# A minibinder against an ethanolamine utilization protein

The surface we are looking at belongs to an ethanolamine utilization protein from Paraburkholderia. The patch the binder covered was mostly loop, with a little helix at one end and some strand alongside, and it mixed acidic, polar and greasy side chains with exposed backbone.

Here is the target: MEGAAVDVRFDSTHLFLDMSDGRAVSFPLDWFPVLQAATAAEREHLAISMDHQQLVWPEIDEDVNVPALLSFQSENAARSCDSPEGDFPASPPST

And here is the starting binder, 90 residues long: SNKLKRLKRNIMDMIKLNIRKTEDLIEENKNNPEFVERLEDIRSRLKGIKKDFIDRVEEMDEDDLEETLDQIEEIGEEYIAVKKEIAAAQ

Here is the predicted structure of the unmutated complex.
């Protein structure tokens, strides 16, 4: 069974999603322009839904669907392992 | 101290979020009394946690907060089960 999202952390370039199984999954902060522009206090003001599928930052009105985010990352990882072509994203997922 | 204050604020926001999501799901399923009954129970349990949290939060330490999170996780298991049954019924 895959782990559930239980926390979020940031550094200067990445968002880290902490999973219940002890793993951390990282995403480029460039994928989240609202979070990238936010203050540290705004980023720390996080609510996680009890089904672990939604991350909500109420101060900045940002909402992230965890299954969709993990699915998007998995597609990109599979393409980089699988496909040699330049379908590799030149830009992060936008709006 | 500051970490504890942030945790308390975040837990309150999480409780409010989960009540809102439960209420939305009740409205979406208002014609299905079996699902509504279970979701109303979930809502009632969350509102009980909210009241207890407001009454006690000033004196709660990290262990108390973790206990609150554990209670919410238990409710979340039933919420997930109801969502799965709703999806299967469609």
């Amino acid at each position: 069974m895959e782990g559930a999202a239980v926390d979020v952390r940031f550094d200067s370039t990445h968002l880290f999603l902490d999973m219940s199984d002890g793993r951390a999954v990282s995403f480029p902060l460039d994928w989240f322009p609202v979070l990238q522009a936010a203050t540290a206090a705004e980023r720390e003001h996080l609510a996680i839904s009890m089904d672990h599928q939604q991350l909500v930052w109420p101060e900045i009105d940002e909402d992230v669907n965890v299954p969709a985010l993990l699915s998007f990352q998995s597609e990109n990882a599979a393409r980089s392992c699988d496909s040699p072509e330049g379908d590799f994203p030149a830009s992060p997922p936008s709006t | 101290s500051n970490k504890l204050k942030r945790l308390k604020r975040n837990i309150m926001d999480m409780i409010k979020l989960n009540i809102r999501k439960t209420e939305d799901l009740i409205e979406e399923n208002k014609n299905n009394p079996e699902f509504v009954e279970r979701l109303e129970d979930i809502r009632s349990r969350l509102k009980g946690i909210k009241k207890d949290f407001i009454d006690r939060v000033e004196e709660m330490d990290e262990d108390d907060l973790e206990e609150t999170l554990d209670q919410i996780e238990e409710i979340g298991e039933e919420y997930i089960a109801v969502k799965k049954e709703i999806a299967a019924a469609q």

The binder's first helix lay along target residues E44 to M50, its second reached M50, and its third met M50, D51 and H52. At each step, a script made one or more mutations in the parent, meaning the best design up to that point. Every structure and every change in binding described here was predicted, and none was measured.

## Around the target's M50

We began with L46->H in the binder's second helix, where the leucine rested against the target's M50. Our model suggested that this greatly hindered recognition of the target. The histidine still reached M50, and contacts shifted elsewhere, including a new salt bridge from binder R9 to target E59. Presumably a polar ring was a poor substitute for leucine beside a greasy methionine.

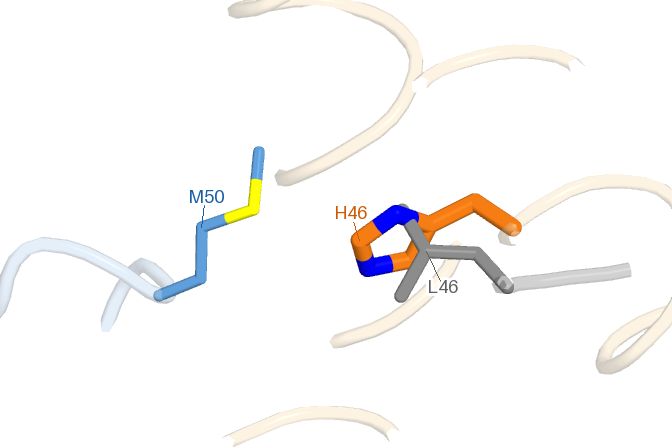
Binder mutation L46->H, with the old side chain in gray, the new one in orange and the target's M50 in blue. Each close-up shows one of several predicted models, with close polar atoms joined by dashes; the text follows the consensus of the predictions, so the two can differ.

Step two was N18->W, in the first helix. The asparagine lay against the target's S49 and M50 and hydrogen-bonded to the M50 backbone. The variant showed a large loss of predicted affinity, and the model could not place it reliably. Tryptophan probably forfeited that hydrogen bond while crowding the loop.

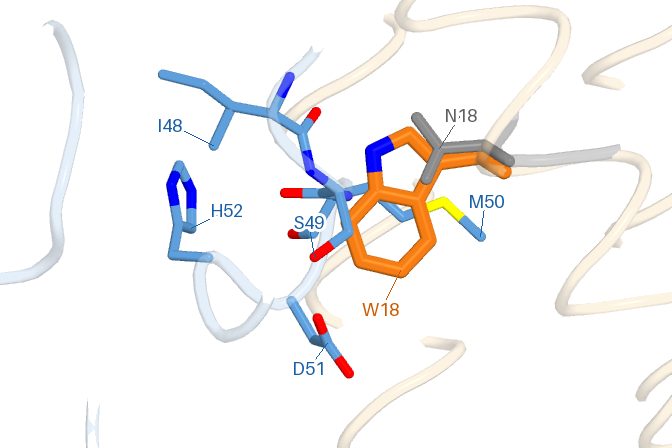
N18->W, laid onto the parent's pose, beside target residues I48 to H52.

Step three, Y79->E, replaced a third-helix tyrosine that leaned on the target's M50 and D51. Introducing it sharply decreased the binder's predicted affinity. No dependable arrangement of the complex emerged, but glutamate would have taken an aromatic surface away from M50 and brought a negative charge toward D51.

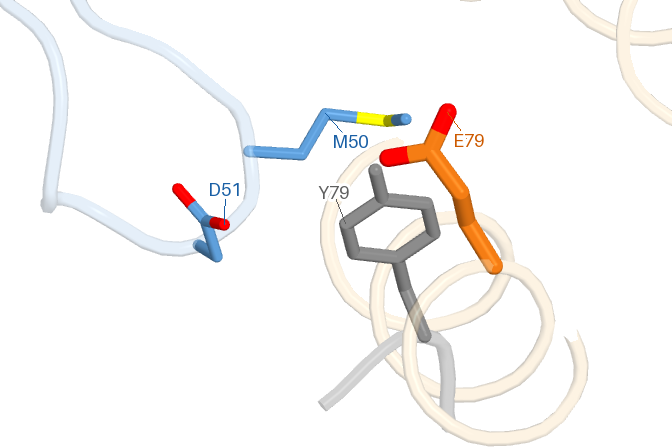
Y79->E beside the target's M50 and D51.

## The patch at the target's A47, S49 and V56

In step four, L17->G removed a first-helix side chain that sat on the target's A47, S49 and V56. This made predicted binding weaker. Glycine only grazed the target's V56 and P58, binder R6 and N10 lost their hold on target E44, and binder D13 came close to the like-charged target E59. The leucine seemed to seat the whole helix, although glycine's flexibility may also have contributed.

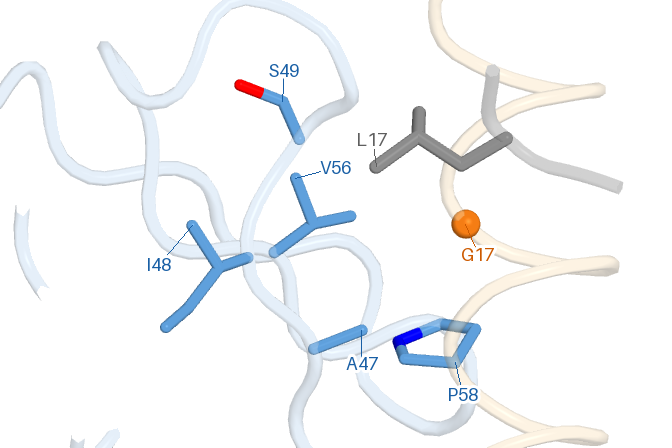
L17->G among the target's A47, I48, S49, V56 and P58.

Step five, L17->R, put arginine in place of that same leucine on that same patch. The model suggested that recognition suffered badly, and it offered no trustworthy bound structure. A long, charged side chain was probably hard to accommodate there. Together, the two mutations pointed to a need for nonpolar bulk.

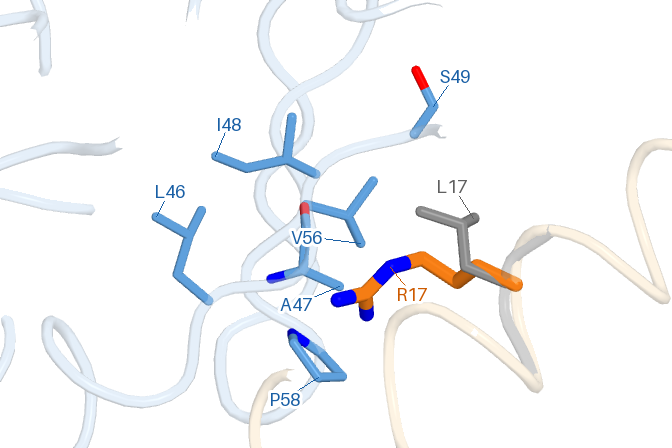
L17->R, laid onto the parent's pose, near the target's A47, S49 and V56.

## The target's loop from S49 to D51

Step six, Y79->K, returned to the binder tyrosine over the target's M50 and D51. Predicted affinity fell steeply, and the binder's placement became uncertain. Lysine might have paired with D51, yet both charges had now fared poorly here, which suggested that losing the ring was the shared problem.

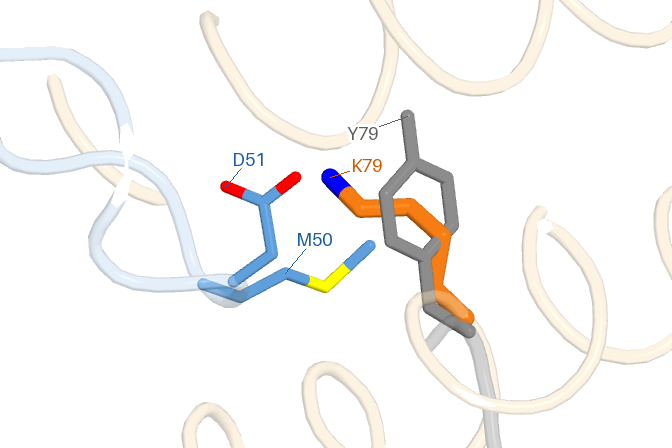
Y79->K, laid onto the parent's pose, with the target's M50 and D51.

Next door, step seven made I80->L, at an isoleucine that touched the target's D51. Introducing leucine decreased the computed affinity. It still touched D51, while binder K21 lost contact with target S49. The contacts did not clearly explain why so modest a change in shape mattered.

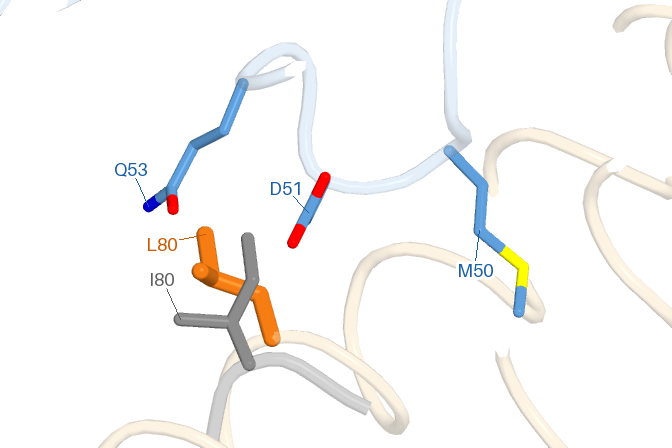
I80->L near the target's M50, D51 and Q53.

Step eight combined R9->K, K21->F, G76->M and I80->L. In the parent, R9 met target H45, K21 met target S49, G76 skimmed target M50, and I80 met target D51. The combination made modelled binding much weaker, with no convincing fit to inspect. I80->L had been unfavorable alone, but we could not divide the larger loss among the mutations.

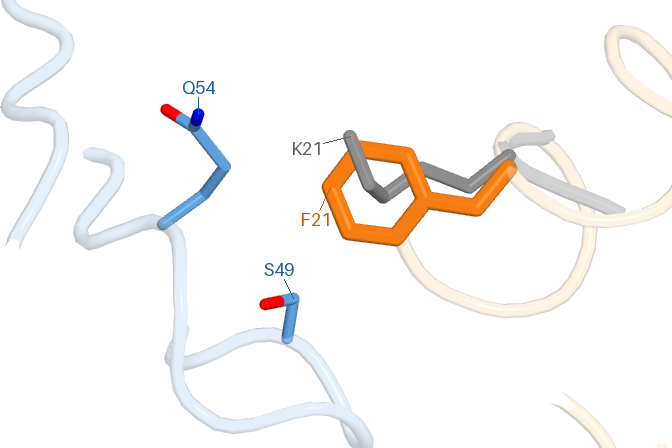
K21->F, one of the combined mutations, laid onto the parent's pose near the target's S49 and Q54.

Step nine, L46->S, revisited the binder leucine against the target's M50. According to the model, this severely hindered recognition and left the docking unresolved. Serine and histidine differ greatly in size, but both are polar, so the position probably needed hydrophobic packing, whether against M50 or within the binder's own helical bundle.

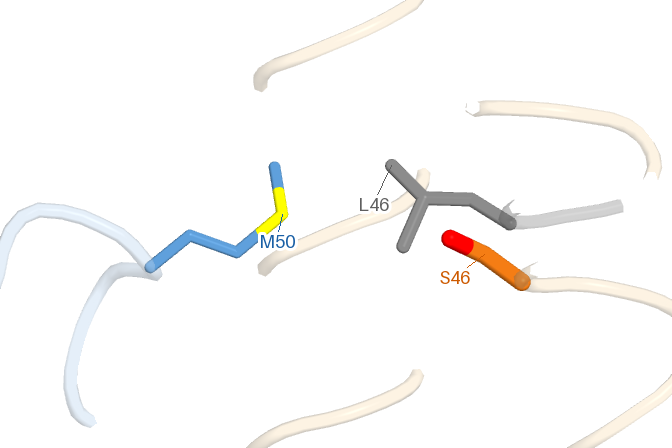
Binder mutation L46->S beside the target's M50.

## Along the first helix, and outside the contact surface

Step ten, still on the starting design, was D13->A. The aspartate lay against the target's H45 and hydrogen-bonded to it. The variant gained predicted affinity and became the parent. Alanine only brushed the target's H45, A47 and P58, but binder N10 acquired a hydrogen bond to the backbone of target L46. Perhaps a small, helix-friendly residue let the backbone settle, and removing a negative charge near target E59 may have helped too.

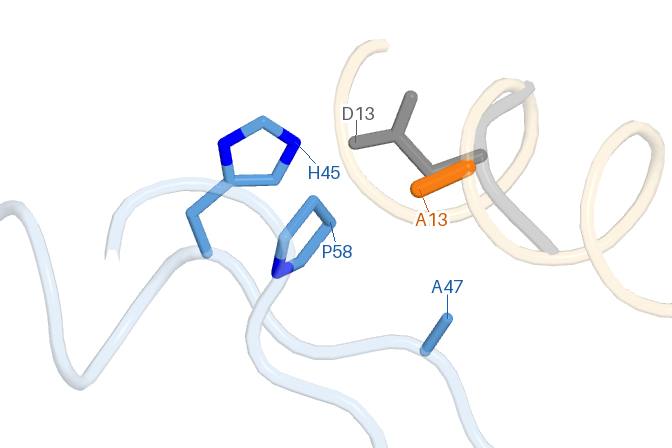
D13->A with the target's H45, A47 and P58.

Step eleven, E74->A, changed a third-helix glutamate that had no lasting contact with the target. Introducing it left predicted affinity about the same, so the parent stayed. Alanine made no regular contact either. The new bond from binder N10 to target L46 disappeared, a caution against crediting that bond alone for the previous gain.

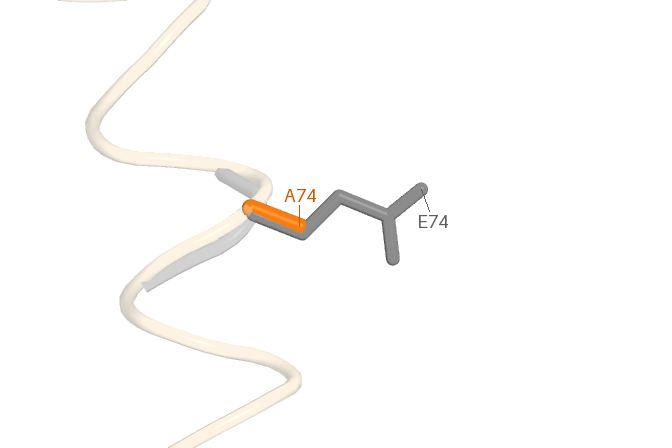
E74->A, with no target residue close enough to be drawn.

Step twelve was K21->N. In this parent, the lysine made only glancing contact with the target's Q54. The mutation made predicted binding stronger and was carried forward. Asparagine formed a hydrogen bond to Q54, and its short amide probably suited that partner better than a long, mobile, charged chain did.

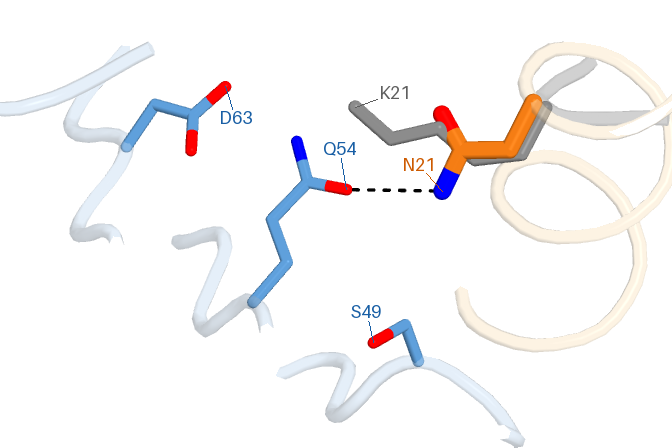
K21->N near the target's S49, Q54 and D63.

## The target's E44 to I48, and nearby E59

Step thirteen, R9->E, reversed the charge of a binder arginine that rested on target H45 and now formed a salt bridge with target E59. Our model suggested little effect on recognition, and the mutation was not kept. Glutamate scarcely reached H45, and binder N18 stopped touching target S49. Apparently the salt bridge was worth little, as is often true of charge pairs exposed to water.

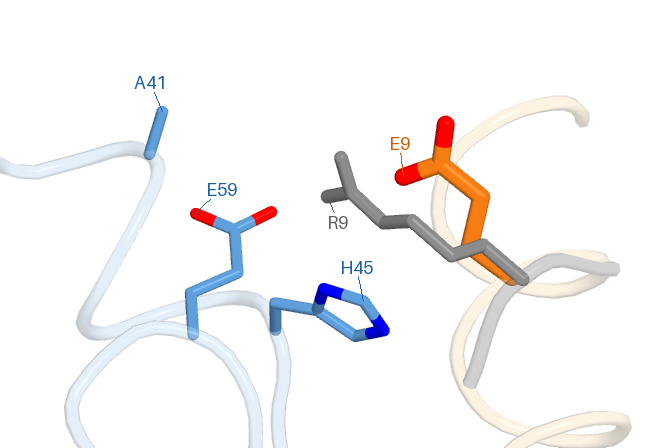
R9->E with the target's A41, H45 and E59.

Step fourteen brought together R6->V, R9->Y, T68->V and E74->A. Binder R6 had touched target E44 and paired with its charge, binder R9 had engaged target H45 and E59, and binder T68 and E74 had no persistent partner across the interface. The variant showed a gain in predicted affinity, and all four mutations passed into the new parent.

Now V6 nestled against the target's E44 and H45, Y9 lay across its H45 and E59, and N10 added contact with its L46. Binder V68 and A74 still had no regular target contact. Trading salt bridges for close packing was a plausible explanation, but no single mutation could claim the credit. Only E74->A had been tried alone, with little effect on an earlier parent.

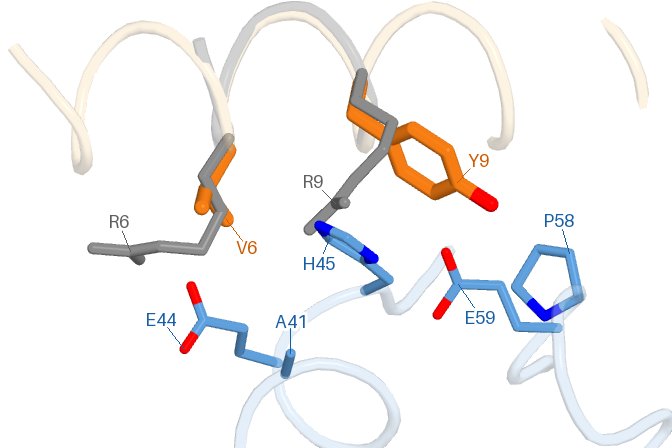
R9->Y and R6->V near the target's E44, H45, P58 and E59.

Step fifteen, Y79->I, exchanged the binder tyrosine on the target's M50 and D51 for a branched, nonpolar residue. Introducing it greatly decreased the expected affinity, and the model could not settle on a bound arrangement. So hydrophobic character alone seemed insufficient. Glutamate, lysine and isoleucine all lacked tyrosine's broad, flat ring, which was probably what this site required.

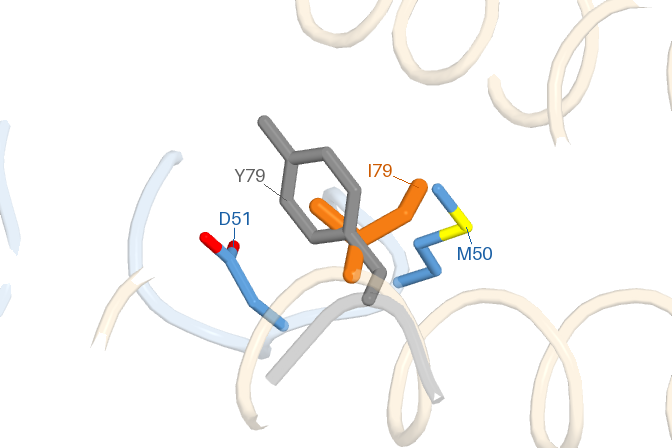
Y79->I, laid onto the parent's pose, beside the target's M50 and D51.

Step sixteen, M14->A, shortened a binder methionine that by then only skimmed the target's A47 and I48. This made predicted binding essentially no different, and the parent was retained. Alanine kept the same faint contacts, suggesting that methionine's extra length contributed little.

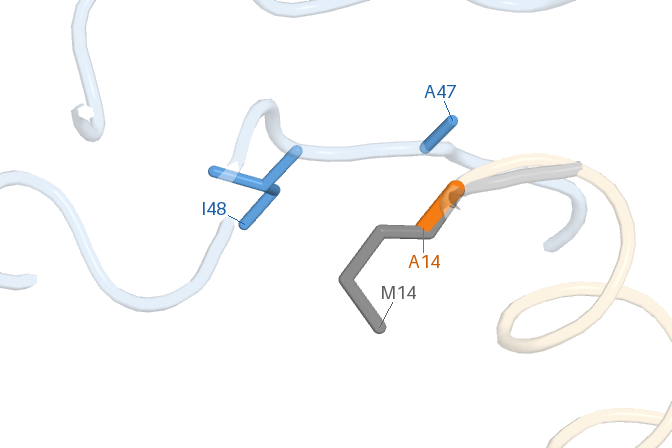
M14->A beside the target's A47 and I48.

## The whole interface

The best design was the one from step fourteen, and its predicted binding was far better than that of the start. It carried R6->V, R9->Y, D13->A, K21->N, T68->V and E74->A, and the model was confident of its interface.

Here is its sequence: SNKLKVLKYNIMAMIKLNIRNTEDLIEENKNNPEFVERLEDIRSRLKGIKKDFIDRVEEMDEDDLEEVLDQIEAIGEEYIAVKKEIAAAQ

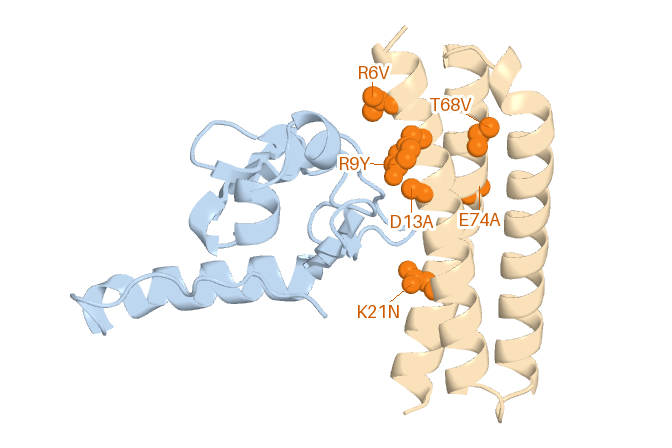
The final complex, with the target in pale blue, the binder in pale orange and the side chains that differ from the start as orange spheres.

So what did this target want from a binder? The predictions favored a conserved center: binder L17 on the target's A47, S49 and V56, binder L46 against target M50, and the ring of binder Y79 over target M50 and D51. They also favored the compact amide of binder N18 at the M50 backbone, and isoleucine over leucine at binder position 80. Binder N10 bonded to the target backbone, I75 touched target M50, E73 bonded to target H52 and K83 paired with target D51, although those positions were never mutated.

Around that center, the predictions favored uncharged side chains on the binder's first helix: a small alanine at 13, an asparagine at 21 reaching target Q54 and, as part of a group of mutations, valine and tyrosine at 6 and 9 against target H45. What they argued against in the binder was glycine or arginine at 17, great bulk at 18, a polar residue at 46, and giving up the aromatic ring at 79.